The target is an adhesin from Pseudomonas, possibly a single domain of it.

Target sequence: MKYWIIPFAMLAAGSVFASNTVRKQVEVIAHIPAAAFYVVAENGWDTRVQELSYNVVTETLRPVVQRLIAKSTTGAIEARLEGPAQMNSGADAINLNVSINGVDLDNTAKIVVPESQRGNQVFIPIEISAQAGPYAPGSYSGMVNMTFETPLVSR

Starting binder sequence: SYQNDGGRRRYQIPLYIPGAPKNEAEQRAREEAAHDDFIEAYEASKDPAIRREYAEIIAEFERFMARDDLSLAERKRRLDAFVRRMRAVYRRQ

Here is the predicted structure of the unmutated complex.
């Protein structure tokens, strides 16, 4: 920040005082960046249905592996699940694990972008993986619901 | 999608696993996906004897995939049999 104010100089009538006052005005401006907080899916992948594909030989579900683009100017970014992550086919359920930036999520807030990255845009991996099988046959569907949080004011 | 709520964002991610095939096109897509899984198992294997067993099953499977004279029910049965053969080899590693 480099701002200063030039003192006011008074101009007096020259014919009366035989002197003049020169007034100078220096424009001072400040730019204060707005706070920013965002977490977005790389290329909008979250607007498309994500498939956990089944490997018929190993009898495993392949995880969903994607990236999030995140920034906070005020502090760390925390994430938590809004309820258990699972998919269902009728009465059958498959429990899911959600990991962001290598951190396994549950219903408690976990730091997924550390404060050391404050002000930086980061690309962080997200992985949605299934519990071990075996799996009952069927068409499964579900939702992963998450909340991301950051401080409202800088720390 | 997400919602901007000051210092909070909410995300919902829809997930899906396809069920049983309802027509020949879906069955053919399952066969192609299974072929990818078979190839992956073959490429991951290091034992020459196991690799030969995989390669033999895969060659037979590719000939089956090329058939156009089989009913949907017969294609389902044959795919299941090939999957069982691949699993039997996989479990011996």
């Amino acid at each position: 920040m480099k701002y200063w104010i030039i003192p006011f100089a008074m101009l007096a009538a020259g014919s009366v005082f035989a002197s003049n006052t020169v007034r100078k005005q220096v424009e001072v401006i400040a730019h204060i960046p707005a706070a920013a907080f965002y977490v977005v899916a790389e290329n909008g992948w979250d607007t498309r249905v994500q498939e956990l594909s089944y490997n018929v030989v190993t009898e495993t579900l392949r995880p969903v592996v994607q990236r999030l683009i995140a920034k906070s100017t005020t502090g760390a970014i925390e994430a938590r699940l809004e309820g258990p992550a699972q998919m269902n086919s009728g009465a059958d359920a498959i429990n899911l694990n959600v990991s962001i930036n290598g951190v396994d999520l549950d219903n408690t807030a976990k730091i997924v972008v550390p404060e050391s990255q404050r002000g930086n845009q980061v690309f962080i991996p997200i992985e949605i993986s299934a519990q071990a099988g075996p799996y009952a046959p069927g068409s499964y569907s579900g939702m992963v619901n998450m909340t991301f949080e950051t401080p409202l004011v800088s720390r | 999608s997400y919602q901007n709520d000051g210092g909070r964002r909410r995300y919902q991610i829809p997930l899906y696993i396809p069920g049983a095939p309802k027509n020949e096109a879906e069955q053919r897509a399952r066969e192609e996906a299974a072929h990818d899984d078979f190839i992956e198992a073959y490429e991951a294997s290091k034992d020459p004897a196991i690799r030969r067993e995989y390669a033999e099953i895969i060659a037979e499977f590719e000939r089956f995939m090329a058939r156009d004279d089989l009913s949907l029910a017969e294609r389902k049965r044959r795919l299941d049999a090939f999957v069982r053969r691949m699993r039997a080899v996989y479990r011996r590693q």

All the structures and outcomes here are model predictions, and none has been checked by experiment.

What does R9K/P14H/R87E do to the starting design? The binder's Arg9 lies against target Phe37, Pro14 against target Val49 and Met143, and Arg87 forms a salt bridge with target Glu59. The mutations are predicted to weaken binding greatly. The pose shifts, with Lys9 pairing with the backbone of target Met146 instead of Phe148. Glu87 also puts a negative charge beside Glu59, a likely part of the cost.

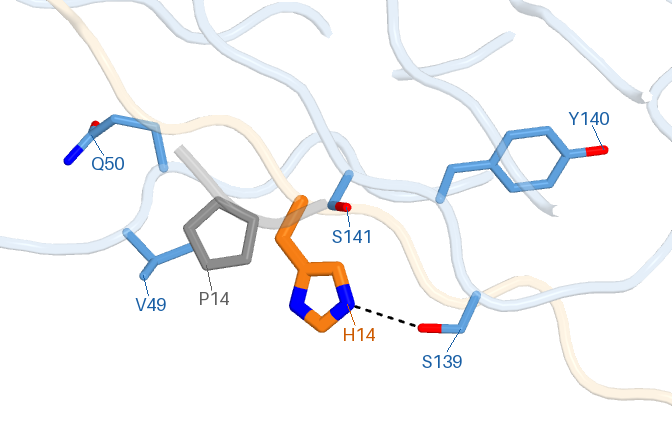
P14H near target Val49 and Ser141, with the old binder laid onto the new pose, the old side chain gray, the new one orange and target residues blue. Throughout, dashed lines are the polar contacts of just the one model drawn; the text follows the consensus of the predictions, so the two can differ.

What about I17F/E40L/R87I? The binder's Ile17 sits among target Leu61, Met87 and Tyr140, while its Glu40 and Arg87 pair with target Arg62 and Glu59. Predicted affinity falls sharply, and the model cannot place the binder reliably. Removing both salt bridges may matter, but the blame cannot be assigned.

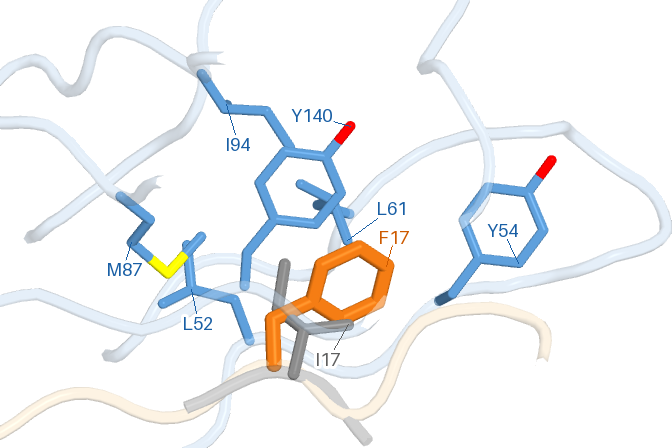
I17F with target Leu61, Met87 and Tyr140.

How does I13L/R87Y fare? The binder's Ile13 rests on target Trp45, Ile128 and Met146, and Arg87, besides its salt bridge, hydrogen-bonds to target Tyr54 and Val56. The modelled interaction gets much weaker, again with no trustworthy pose. Leucine's different branching or the lost charge could be responsible.

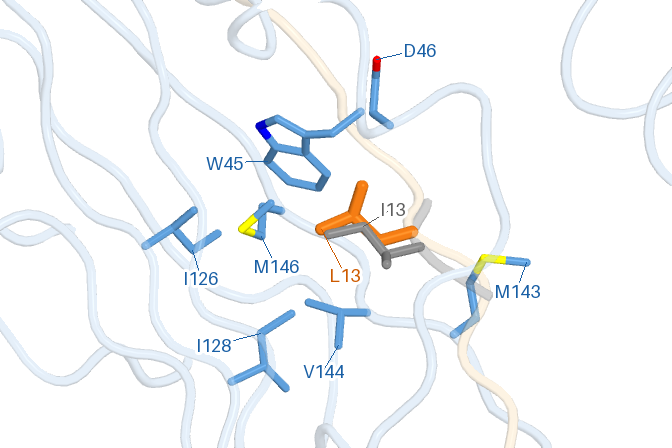
I13L with target Trp45, Ile128 and Met146.

What happens with R9Y/Y16M/R91K? The binder's Arg9 touches target Phe37, Tyr16 touches target Val49 and hydrogen-bonds to Ser139, and Arg91 pairs with target Glu59. Predicted affinity is essentially unchanged, so the starting design stays. The new residues keep the backbone pairing and the salt bridge, which may be why losing the Ser139 bond is tolerated.

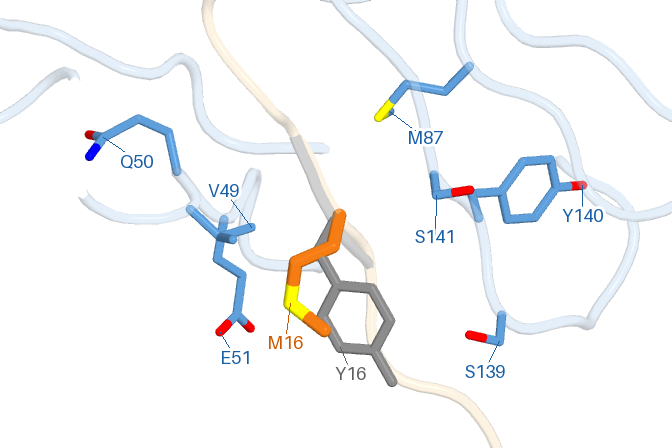
Y16M with target Val49, Glu51 and Ser139.

Where does P14R/Y16D/R87M lead? The binder's Pro14 and Tyr16 both lean on target Val49, and its Arg87 pairs with target Glu59. The set is computed to be very unfavorable. Arg14 gains a salt bridge with target Glu51, but Asp16 loses its backbone pairing and hardly reaches the target. Met87 keeps the packing without the polar bonds, so the losses probably outweigh the gain.

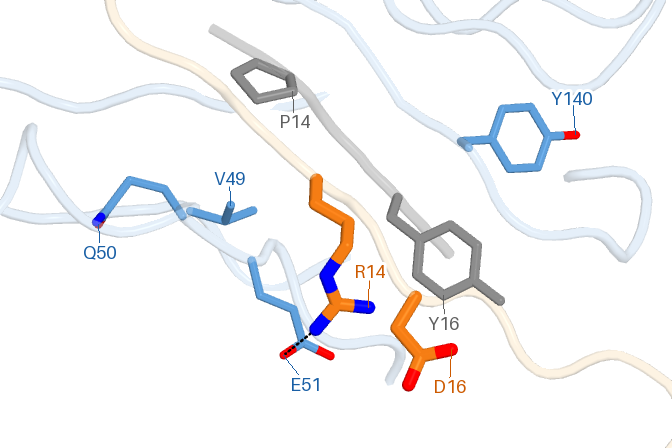
P14R and Y16D near target Val49 and Glu51, with the old binder laid onto the new pose.

What follows from Y16R/I17A, where the binder's Tyr16 touches target Val49 and Ile17 touches target Leu61, Met87 and Tyr140? The modelled interaction gets weaker. Arg16 keeps its packing and backbone bonds, though not the bond to target Ser139. Ala17 retains only a backbone bond, and is probably too short to cover this hydrophobic patch.

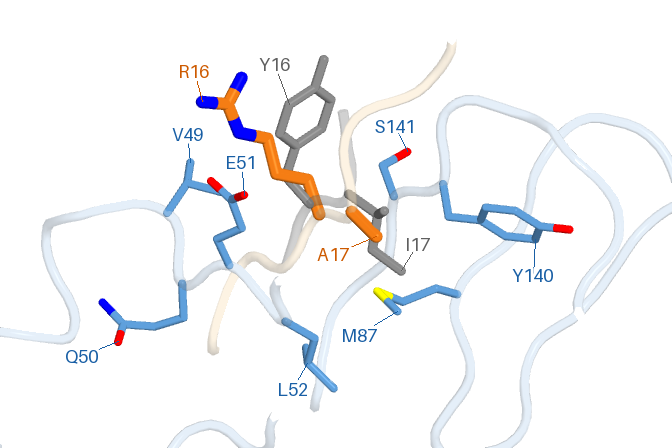
Y16R and I17A with target Val49, Met87 and Tyr140.

How about I17Y/G19T/D37L? The binder's Ile17 occupies that same patch, Gly19 grazes target Ser139, and Asp37 bonds to target Val56 and Arg62. Predicted affinity falls steeply. Tyr17 leaves target Leu61 and Met87 for Tyr54, Thr19 adds little, and Leu37 loses both polar bonds. The binder's Tyr11 also loses contacts, suggesting a disturbance along the strand.

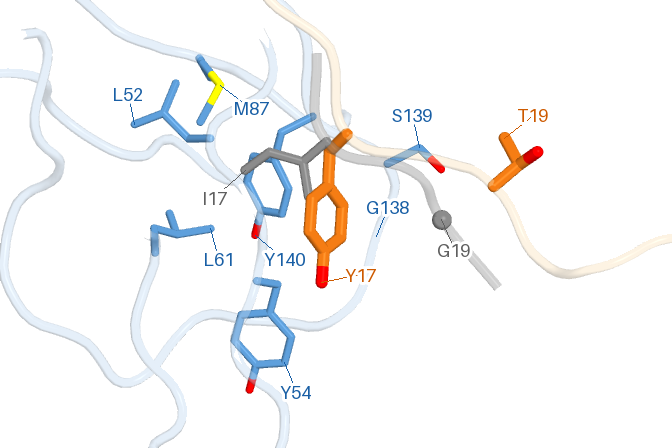
I17Y and G19T with target Tyr54, Ser139 and Tyr140.

What comes of S1A/R9L/I17A? The binder's Ser1 has no steady partner, Arg9 touches target Phe37, and Ile17 touches target Leu61, Met87 and Tyr140. This combination is predicted to weaken binding. Ala1 gains a backbone hydrogen bond to target Asp46 and Leu9 packs more widely, but Ala17 again loses its packing. As the mutation shared by two similar setbacks, I17A is the likely cause.

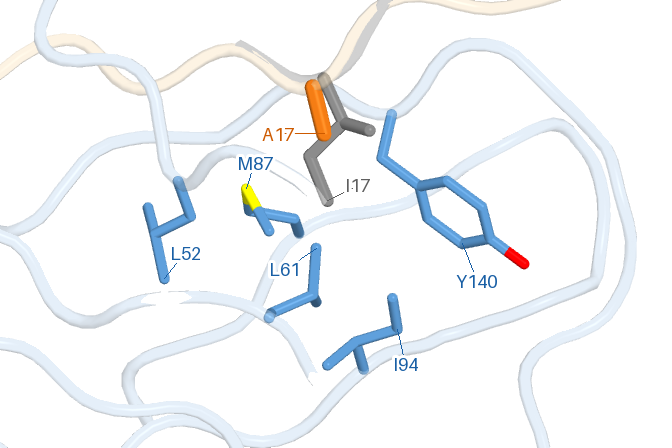
I17A with target Leu61, Met87 and Tyr140.

And R9V/Y16F/I17R, at binder positions that touch target Phe37, Val49 and the patch around Tyr140, respectively? The modelled interaction stays about as strong, and the starting design remains the best design so far. Val9 still meets Phe37, while Phe16 loses contacts. Arg17 lies along target Tyr54 and Tyr140 and hydrogen-bonds to the Gly138 backbone, so its long chain may supply alternative contacts.

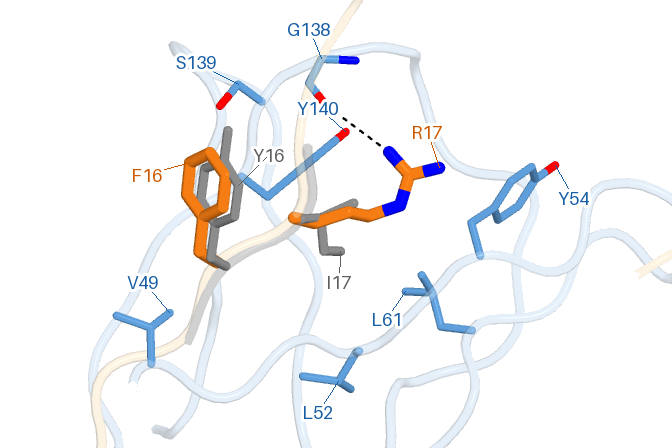
I17R and Y16F with target Val49, Tyr54 and Tyr140.

What is the effect of G7N/Q12S/R87D? The binder's Gly7 pairs with the backbone of target Thr150, Gln12 touches target Met143 and Asn145, and Arg87 pairs with target Glu59. Binding is predicted to weaken greatly. Asn7 adds contacts with target Thr150 and Leu152, and Ser12 loses Met143. Asp87 trades all of arginine's contacts for repulsion from Glu59, plausibly the main cost.

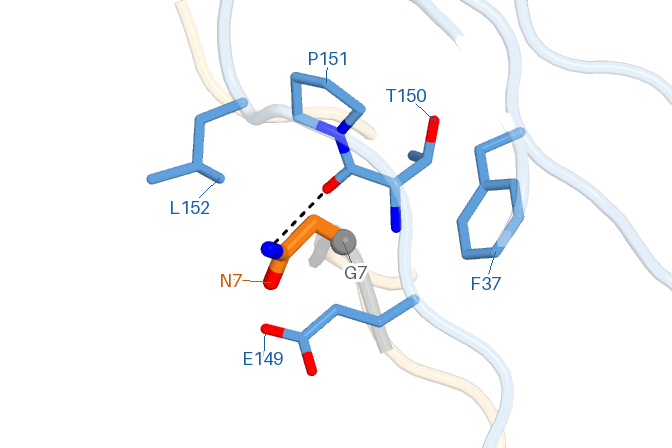
G7N with target Thr150 and Leu152.

What does L15E/V83F bring? The binder's Leu15 nestles among target Leu52, Met87, Ile128 and Val144, and its helical Val83 touches target Val56. The pair is computed to be highly unfavorable, and no reliable pose emerges. Burying a charge among hydrophobic residues is usually costly, though the bulkier Phe83 could contribute.

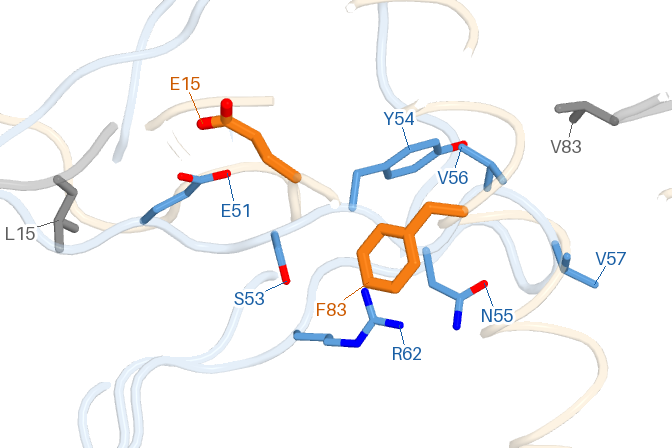
L15E and V83F, with the variant laid onto the earlier design's pose and target Tyr54, Val56 and Val57 drawn.

How does R9V/I17V/D37N turn out? The binder's Arg9 touches target Phe37, Ile17 touches target Leu61, Met87 and Tyr140, and Asp37 bonds to target Val56 and Arg62. Predicted affinity rises, and this becomes the best design so far. Val17 keeps all of isoleucine's contacts, Val9 stays on Phe37, and Asn37 keeps the Val56 bond without the salt bridge. Valines suit a strand, which may help, but the contacts alone do not explain the gain.

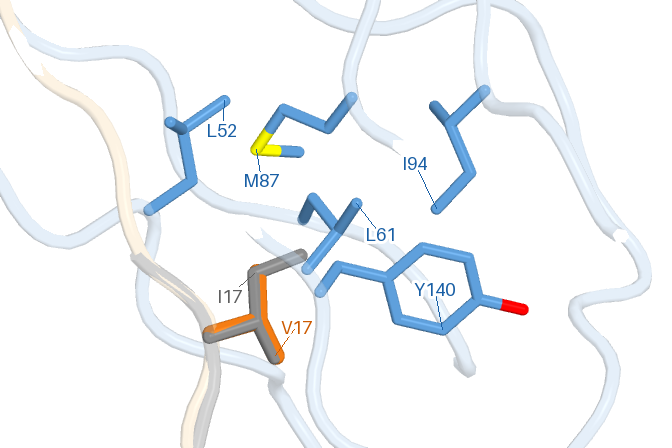
I17V with target Leu61, Met87 and Tyr140.

On this new background, what does G6Y/V17E/E40D do? The binder's Gly6 brushes target Leu152, Val17 covers the Tyr140 patch, and Glu40 pairs with target Arg62. The modelled interaction gets weaker. Tyr6 adds little, Glu17 loses its packing and sits near the like charge of target Glu51, and Asp40 seems too short to hold Arg62.

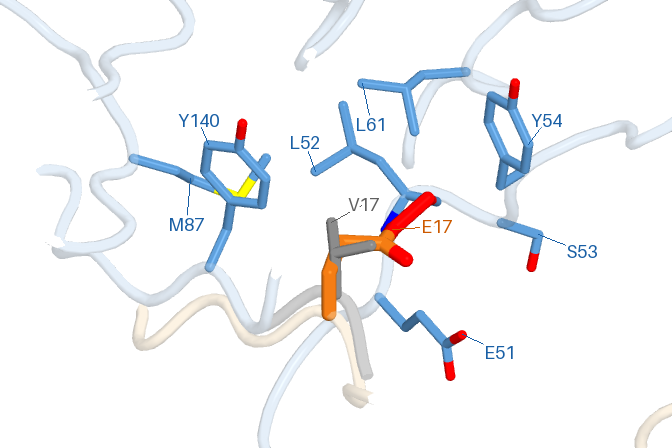
V17E with target Glu51, Leu61 and Tyr140.

What of P14F/L15Y? The binder's Pro14 touches target Val49 and Met143, and Leu15 touches target Leu52, Met87 and Ile128. These mutations are computed to be unfavorable. Phe14 loses both packing partners, while Tyr15 loses Ile128 and its backbone bond to target Gly142. The rings may be too bulky for close strand pairing.

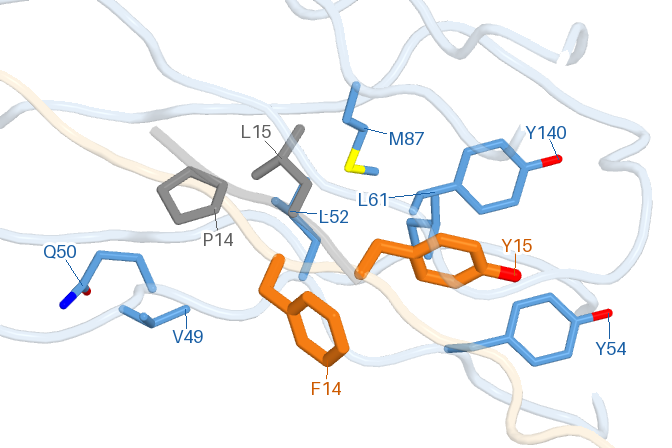
L15Y and P14F near target Val49, Leu52 and Met87, with the old binder laid onto the new pose.

Where does Y11S/I13L/E40F take the design? The binder's Tyr11 and Ile13 both lie against target Met146, with Tyr11 also on Phe148, and its Glu40 pairs with target Arg62. Predicted affinity falls a long way. The binder adopts a different pose, with Ser11 now pairing with target Tyr140 and Leu13 with Gly138, and the salt bridge is gone. Hydrophobic bulk at position 11 may help hold the strand in register.

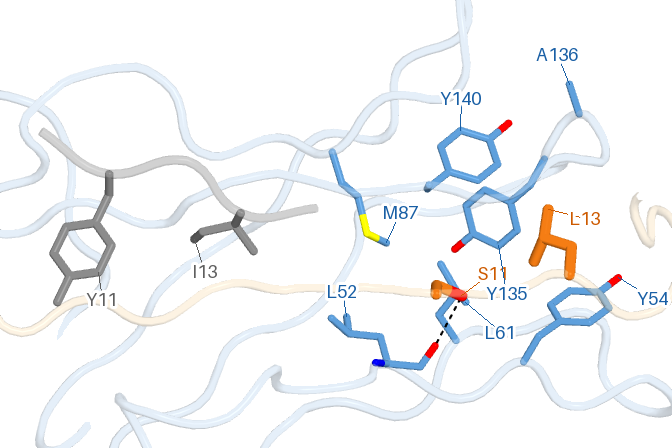
Y11S and I13L near target Leu52, Tyr135 and Tyr140, with the old binder laid onto the new pose.

What happens with R10Q/Q12T, where the binder's Arg10 pairs with target Glu82 and Gln12 touches target Met143 and Asn145? Predicted binding hardly changes, and the pair is not carried forward. Gln10 exchanges the salt bridge for packing on target Thr147, and Thr12 keeps both partners. That salt bridge therefore seems replaceable.

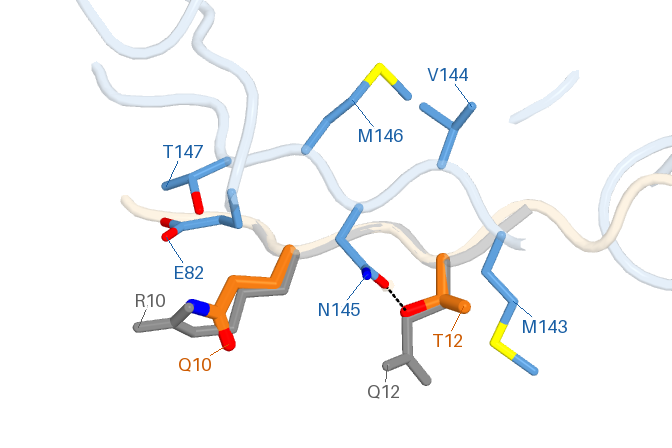
Q12T and R10Q with target Glu82, Asn145 and Thr147.

How does N4Q/G7N fare? The binder's Asn4 only skims target Ala35 and Leu152, and Gly7 has just its backbone bond to target Thr150. The pair is predicted to strengthen binding and joins the best design so far. Gln4 hydrogen-bonds to the backbone of target Phe37, while Asn7 adds a bond to Thr150 and rests on Leu152. Together they probably secure this end of the interface, despite some packing lost elsewhere. Asn7 made the same contacts alongside Q12S/R87D, which points to those companions for that earlier loss.

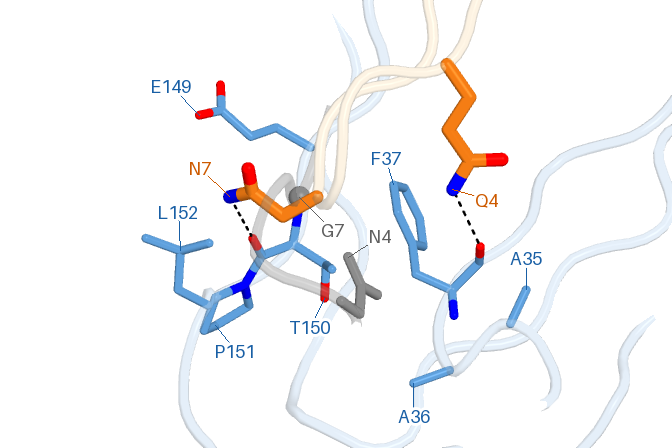
G7N and N4Q with target Phe37, Thr150 and Leu152.

What does S1G/Y11L/L15V do? The binder's Ser1 grazes target Asp46, Tyr11 touches target Val39, Met146 and Phe148, and Leu15 sits among target Leu52, Met87, Ile128 and Val144. The modelled interaction gets stronger, and all three mutations are kept. Gly1 changes little, and Leu11 stays on Met146 and Phe148 while giving up tyrosine's hydrogen bonds. Val15 keeps its partners and also packs against target Gly142. Smaller hydrophobic side chains may seat the strand better, though no single mutation can take the credit.

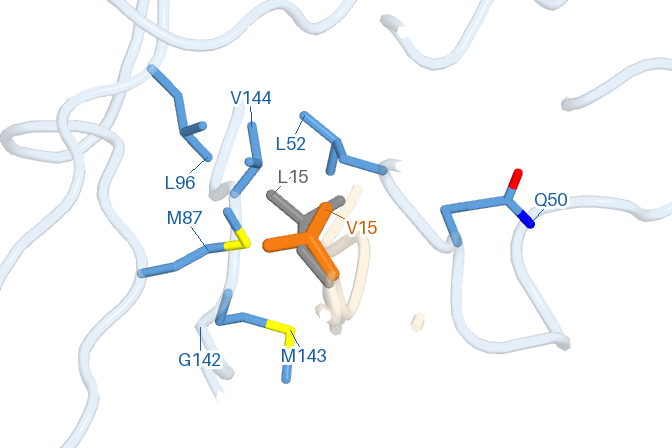
L15V with target Leu52, Met87, Gly142 and Val144.

This is the best design overall, carrying S1G/N4Q/G7N/R9V/Y11L/L15V/I17V/D37N. It has a confidently modelled interface and is predicted to bind much more strongly than the start.

Final binder sequence: GYQQDGNRVRLQIPVYVPGAPKNEAEQRAREEAAHDNFIEAYEASKDPAIRREYAEIIAEFERFMARDDLSLAERKRRLDAFVRRMRAVYRRQ

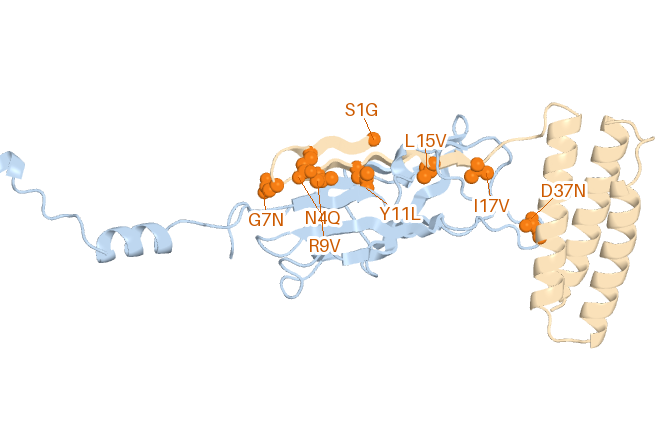
The whole final complex, with the target pale blue, the binder pale orange and side chains that differ from the start as orange spheres.

So what does this target want from a binder? The predictions favor a strand that pairs with the target backbone from Tyr140 to Thr150 and presents compact hydrophobic side chains: Val9, Leu11, Ile13, Val15 and Val17. Gln4 and Asn7 add hydrogen bonds at one end, and binder positions 9, 10, 12 and 16 tolerate some variety. On the binder's helices, the predictions favor keeping Glu40 opposite target Arg62 and Arg87 opposite target Glu59. Every variant replacing either fared worse, though always with other mutations present.

The modelled results argue against acidic or aromatic residues at binder positions 15 and 17, alanine at 17, and acids at 87. They also suggest caution with serine at 11, leucine at 13, aspartate at 16 and any replacement of Pro14, although none of these was tried alone.